Engineer: The target is an ASCH domain-containing protein from Verrucomicrobia bacterium SCN 57-15: MILSFGLAKAPALAKTKTVTRRDWSDKYASQFRPGTIHSAWTAAPYARGKFIGKIEIISIQREALVNLSKSREYAREELRKEGGLWTLPEFLKLFEELRFGHPFRVEFKWL

The starting minibinder is: MSFEEKQRIFFRVFRELTRRFVRRLRKAGGRDREEVVRRFLAQMEALADWWEDAVSQHLEELR

Backbone model:
Amino acid sequence: MILSFGLAKAPALAKTKTVTRRDWSDKYASQFRPGTIHSAWTAAPYARGKFIGKIEIISIQREALVNLSKSREYAREELRKEGGLWTLPEFLKLFEELRFGHPFRVEFKWL
Amino acid sequence: MSFEEKQRIFFRVFRELTRRFVRRLRKAGGRDREEVVRRFLAQMEALADWWEDAVSQHLEELR
Repeated sequence: MILSFGLAKAPALAKTKTVTRRDWSDKYASQFRPGTIHSAWTAAPYARGKFIGKIEIISIQREALVNLSKSREYAREELRKEGGLWTLPEFLKLFEELRFGHPFRVEFKWL
Repeated sequence: MSFEEKQRIFFRVFRELTRRFVRRLRKAGGRDREEVVRRFLAQMEALADWWEDAVSQHLEELR
């Protein structure tokens, strides 16, 4: 499958981003089982995106966004894995505006 | 959530962010204008990624 990293383009290009949170259905998420390999792009090809690299899924599960507010240490580490571009309030604000209640937390490694 | 619901959310958020951007830009000056633009562009990139995921999910449902 293709995953686009427009918002977190720089840490995706640097391959330092290892977690992404996605508003997916259970059916769509089922294609991202641990060990499956997918393509990371700066945007979709039809939007003139560029290929970044291949990723392998490490884990995928739903996680309520409120969990980031329960531990400063967890939030700090998660924001680093998300690419380190945002403070916790900024990050939560973006998801709130898009109505992400229970996104899938997708952890991956670069190949 | 259905694709039709995601379309409604996309356009509502797009309009809200754009109206907020124009309002804030009119009030901003100097260095504040650059920050207002930077934040708006980040919001648009997040919306675009979200929309591309919505399209990908819809296409998978049609298979």

Where do they meet?

Analyst: Two binder helices lie across the target's S4 to K9 stretch, R22 to Y28, the loop around W86, and a helix carrying L94, E97 and L98. Every structure and effect here is computed, with nothing measured in a lab.

Engineer: The first design combines binder swaps R20->D, E45->R, Q57->K and E60->D. On the target, R20 pairs with E97, E45 touches G6 and L7, Q57 hydrogen-bonds to the D23 and S25 backbone, and E60 meets M1, Y28 and Q31.

Analyst: The set is predicted to be very harmful. The binder has no reliable placement, and no single swap can be blamed. The start remains the best design so far.

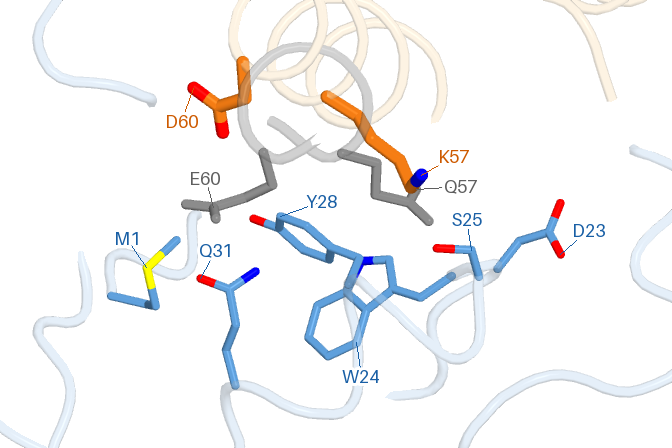
Q57->K and E60->D near target D23, S25 and Y28, with old side chains gray, new ones orange and target residues blue. Dashes in these pictures mark polar contacts in a single prediction; the text goes by what most predictions agree on, which may be fewer bonds.

Engineer: What about W50->F? The tryptophan hydrogen-bonds to target D23 and rests against F100.

Analyst: That is predicted to be helpful, and it is kept. F50 gives up the hydrogen bond but touches both L98 and F100, which binder I9 joins by reaching L98 and R99. A smaller, wholly nonpolar ring probably fits this hydrophobic patch better.

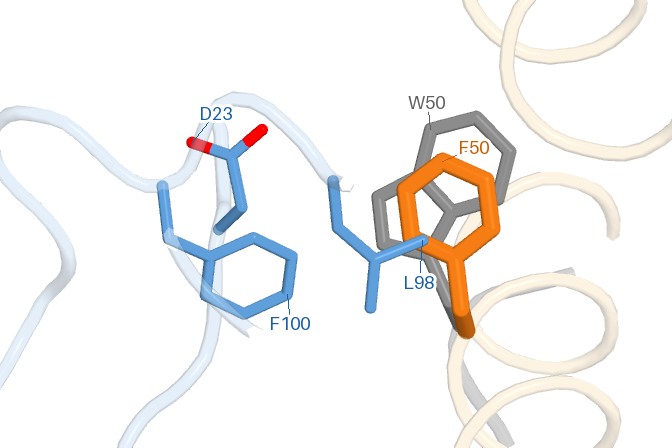
W50->F beside target D23, L98 and F100.

Engineer: Next is E45->D, where the glutamate lies against target G6 and L7.

Analyst: It is predicted to be helpful, so the best design so far now carries F50 and D45. The aspartate hydrogen-bonds to the backbone of L7, A8 and K9. Its shorter reach seems to put the carboxylate where the loop's amides can meet it.

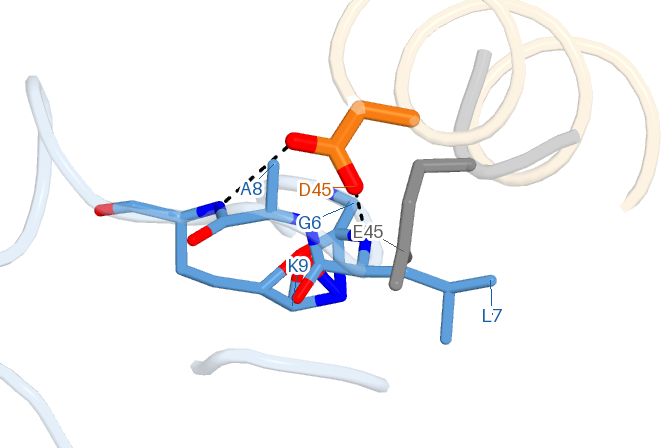
E45->D at target G6 through K9.

Engineer: And A48->G? The alanine only grazes target G6 and L7.

Analyst: The swap is predicted to be very harmful and is dropped. G48 makes no lasting contact. Glycine may loosen helix 2, but so little lost contact hardly explains an effect this large.

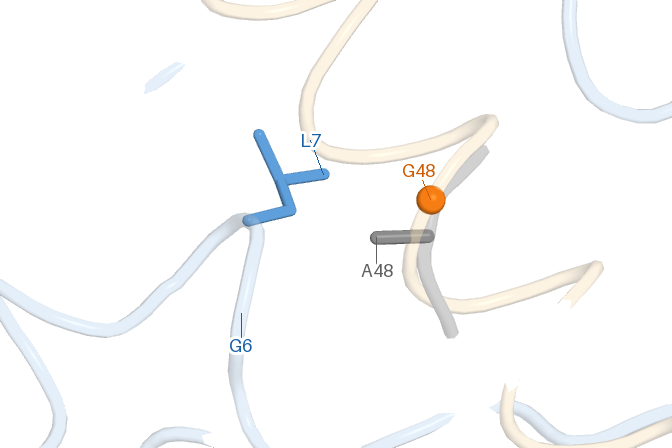
A48->G near target G6 and L7.

Engineer: Q43 sits against target W86 and L94. How does Q43->L fare?

Analyst: It is predicted to be harmful. Leucine touches the same pair, while binder L17 loses L94. The contacts give no clear cause, though hydrophobic neighbours evidently don't guarantee a gain from leucine.

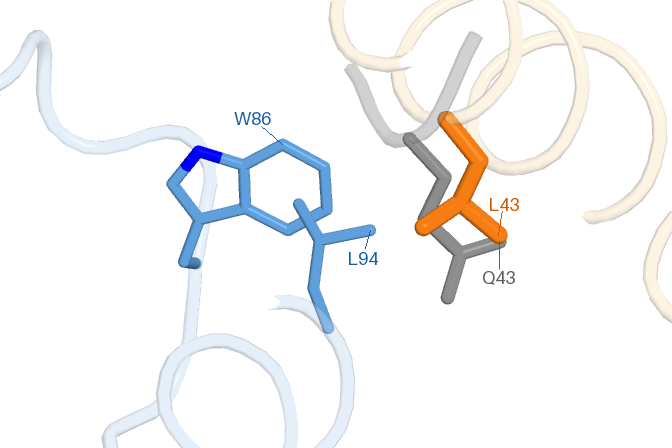
Q43->L beside target W86 and L94.

Engineer: What of A42->G, where alanine nestles against target L85 and W86?

Analyst: This is predicted to be harmful. Glycine only brushes them, suggesting that the methyl group supplies useful packing, and perhaps helix stability.

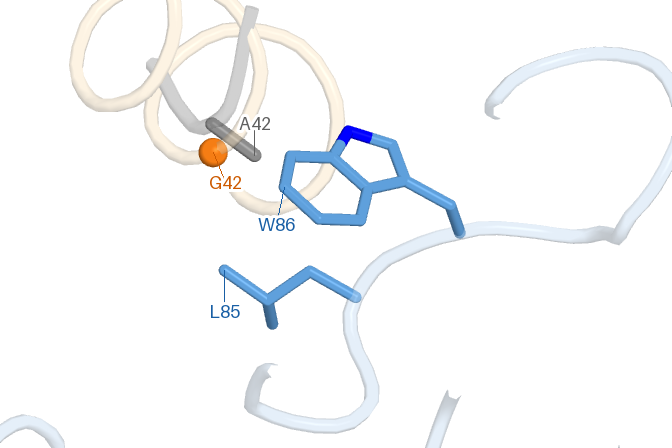
A42->G beside target L85 and W86.

Engineer: Take E16->R, L41->F, D49->F and F50->S together. On the target, E16 is near the like-charged E97, L41 grazes A8, D49 bonds to R22 and the G6 backbone, and F50 covers L98 and F100.

Analyst: The combination is predicted to be very harmful. R16 gains a salt bridge with E97, but F41 has no stable partner, F49 trades its polar bonds for packing on S4 and F5, and S50 scarcely reaches its patch. The losses at 49 and 50 are plausible causes, though neither is isolated.

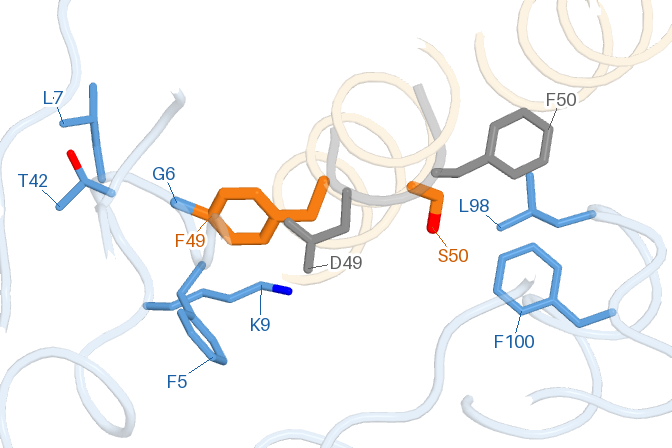
D49->F and F50->S near target F5, G6, L98 and F100.

Engineer: How about E35->K, D45->E, F50->Y and Q57->E? E35 has no regular partner, D45 holds the target's L7 to K9 backbone, F50 meets L98 and F100, and Q57 touches W24, S25 and Y28.

Analyst: Together they are predicted to be very harmful. K35 stays free, Y50 keeps both neighbours, and E57 bonds to S25 but leaves W24. E45 loses the backbone bonds, which probably contributes, since it undoes an earlier gain.

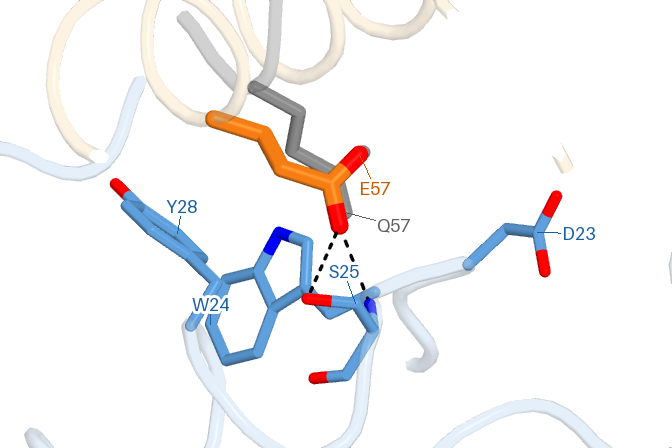
Q57->E near target W24, S25 and Y28.

Engineer: And D45->L alone, at the aspartate bonded to that same target loop?

Analyst: The predicted effect is very harmful. Leucine touches only L7, and binder A42 and Q43 lose W86 and L94 respectively. Its side chain cannot accept hydrogen bonds, which supports the idea that this loop wants a short acid.

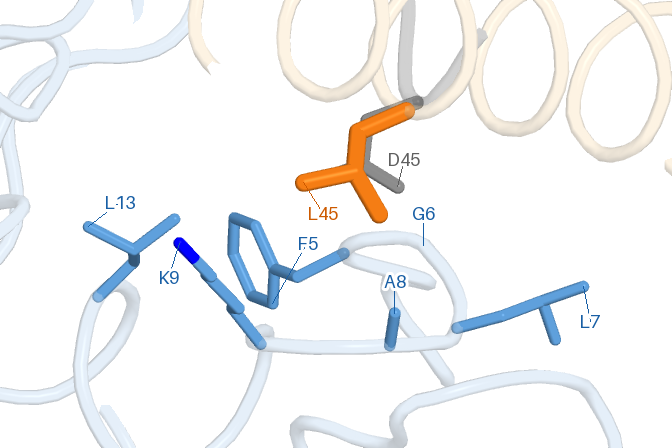
D45->L along target G6 through K9.

Engineer: E52 lies against target S4 and A43. What does E52->K do?

Analyst: It is predicted to be very harmful. Lysine finds no lasting contact. A positive charge may be unwelcome near the target's R22, although the contacts don't establish that.

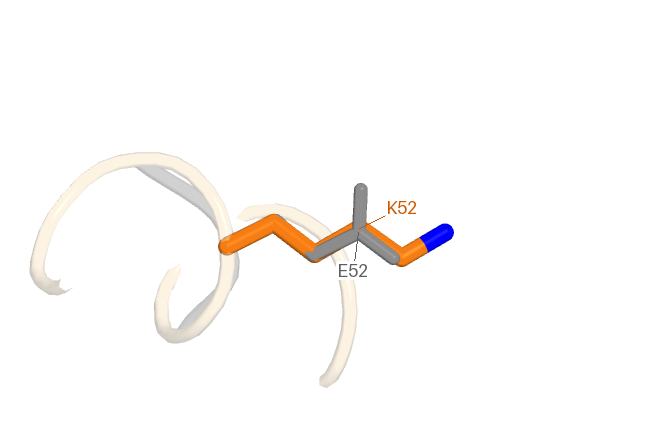
E52->K, with the old binder overlaid on the new pose and no target residue near enough to draw.

Engineer: Consider R20->L. The arginine forms a salt bridge with target E97 but sits near the positive K93.

Analyst: Leucine is predicted to be harmful there. It no longer holds onto the target, so the bridge was likely worth more than the repulsion cost.

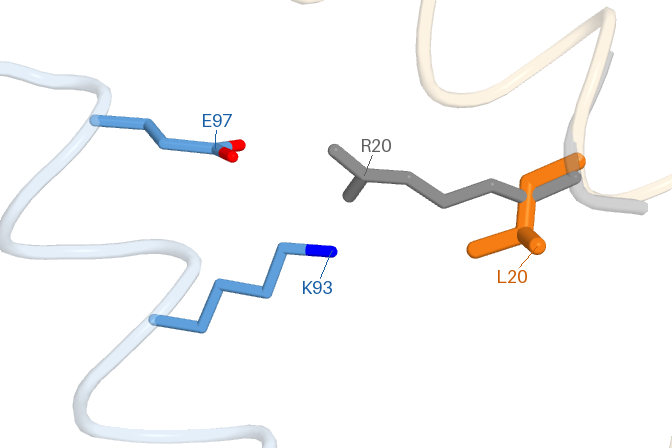
R20->L near target K93 and E97.

Engineer: Now E16->R, L41->V, F50->Q and Q57->E. The old residues lie by target E97, by A8, on L98 and F100, and along W24, S25 and Y28, respectively.

Analyst: This group is predicted to be very harmful. R16 pairs with E97 but approaches K93, V41 grazes L7, and E57 again leaves W24. Q50 keeps its neighbours and bonds to the target's R21 backbone. A polar group on that hydrophobic patch may be costly, but the causes can't be separated.

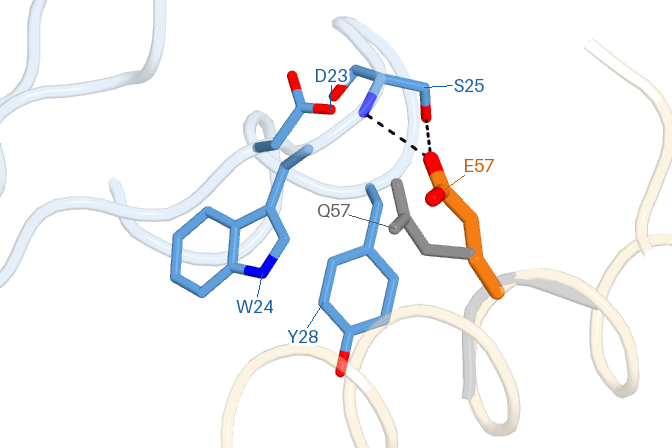
Q57->E beside target D23, W24, S25 and Y28.

Engineer: What happens with I9->F? Isoleucine rests on target L98 and R99.

Analyst: It is predicted to be harmful. The ring meets R99 and F100 instead, and the binder shifts, with its R12 and V13 losing target E97. The extra bulk probably pushes helix 1 out of position.

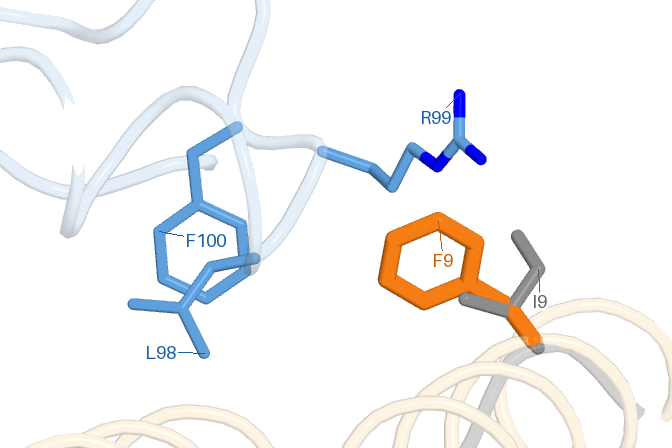
I9->F near target L98, R99 and F100, with the old binder overlaid on the new pose.

Engineer: And L47->V, where leucine only just reaches target L98?

Analyst: The prediction is that it's harmful. Valine lightly touches L94 and L98, so the contacts explain little. Its branching near the backbone may suit the helix less well.

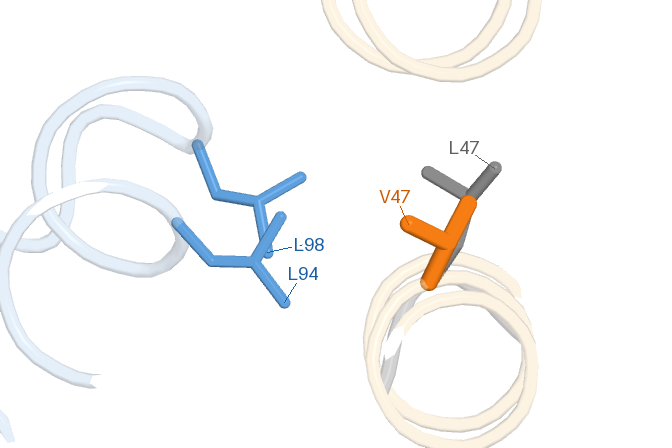
L47->V near target L94 and L98.

Engineer: Q57 lies on target W24 and Y28 and bonds to the S25 backbone. What about Q57->V?

Analyst: That is predicted to be very harmful. Valine retains only Y28, apparently lacking both the reach and the amide needed here. The best design so far is still the one with F50 and D45.

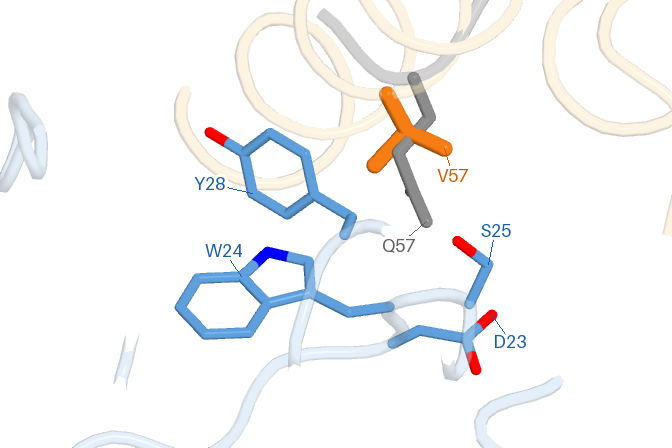
Q57->V beside target W24, S25 and Y28.

Engineer: Then F14->L, T18->L, A48->G and S56->A. F14 and T18 have no consistent target contact, A48 grazes G6 and L7, and S56 touches Y28.

Analyst: The set is predicted to be helpful and is kept. A56 stays on Y28, while L14, L18 and G48 have no steady partners. Binder E35 and R39 gain target L85, though D45 loses its bond to A8. Better packing within the binder is possible, but no swap earns individual credit. G48 was very harmful alone, so its cost is either offset or dependent on context.

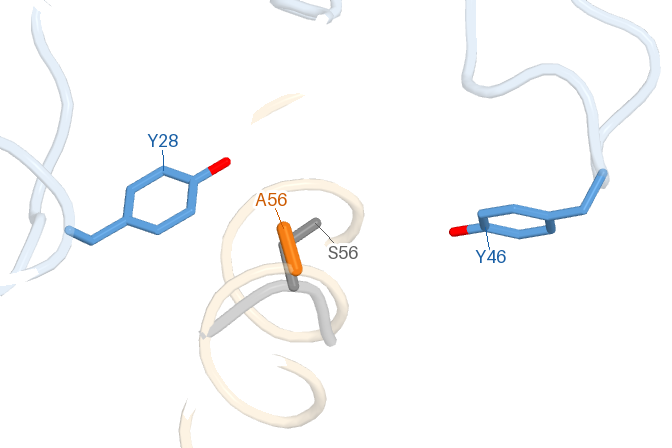
S56->A near target Y28 and Y46.

Engineer: Which design is best overall?

Analyst: That one, with a confidently modelled interface predicted to be far better than the start's. It carries F14->L, T18->L, E45->D, A48->G, W50->F and S56->A: MSFEEKQRIFFRVLRELLRRFVRRLRKAGGRDREEVVRRFLAQMDALGDFWEDAVAQHLEELR

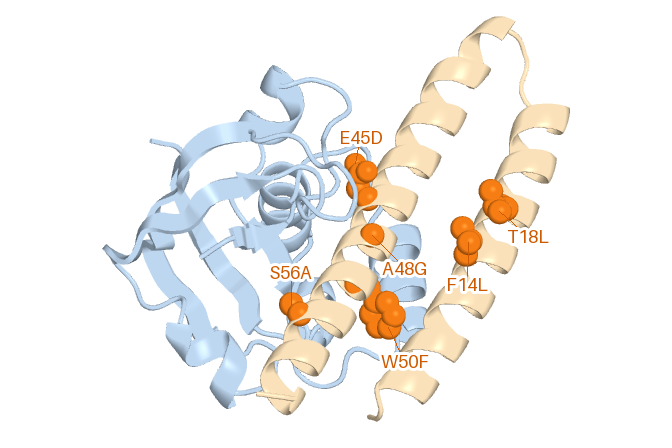
The final complex, with the target pale blue, the binder pale orange and changed side chains as orange spheres.

Engineer: So what does this target want from a binder?

Analyst: The predictions favor a phenylalanine at binder position 50 against target L98, with isoleucine at 9 beside it. They favor a short acid at 45 by the G6 loop, although its backbone bonds are not evident in the final model. Alanine at 42 and glutamine at 43 suit target W86, glutamate at 52 suits S4 and Y46, and glutamine at 57 spans W24, S25 and Y28. Arginine at 20 pairs with target E97. Binder D49 and D53 both bridge to target R22, though neither is tested alone.

The predictions argue against extra bulk at 9, leucine at 20, 43 or 45, lysine at 52, and valine at 47 or 57. Glycine fares badly at 42, and at 48 unless accompanied by other swaps.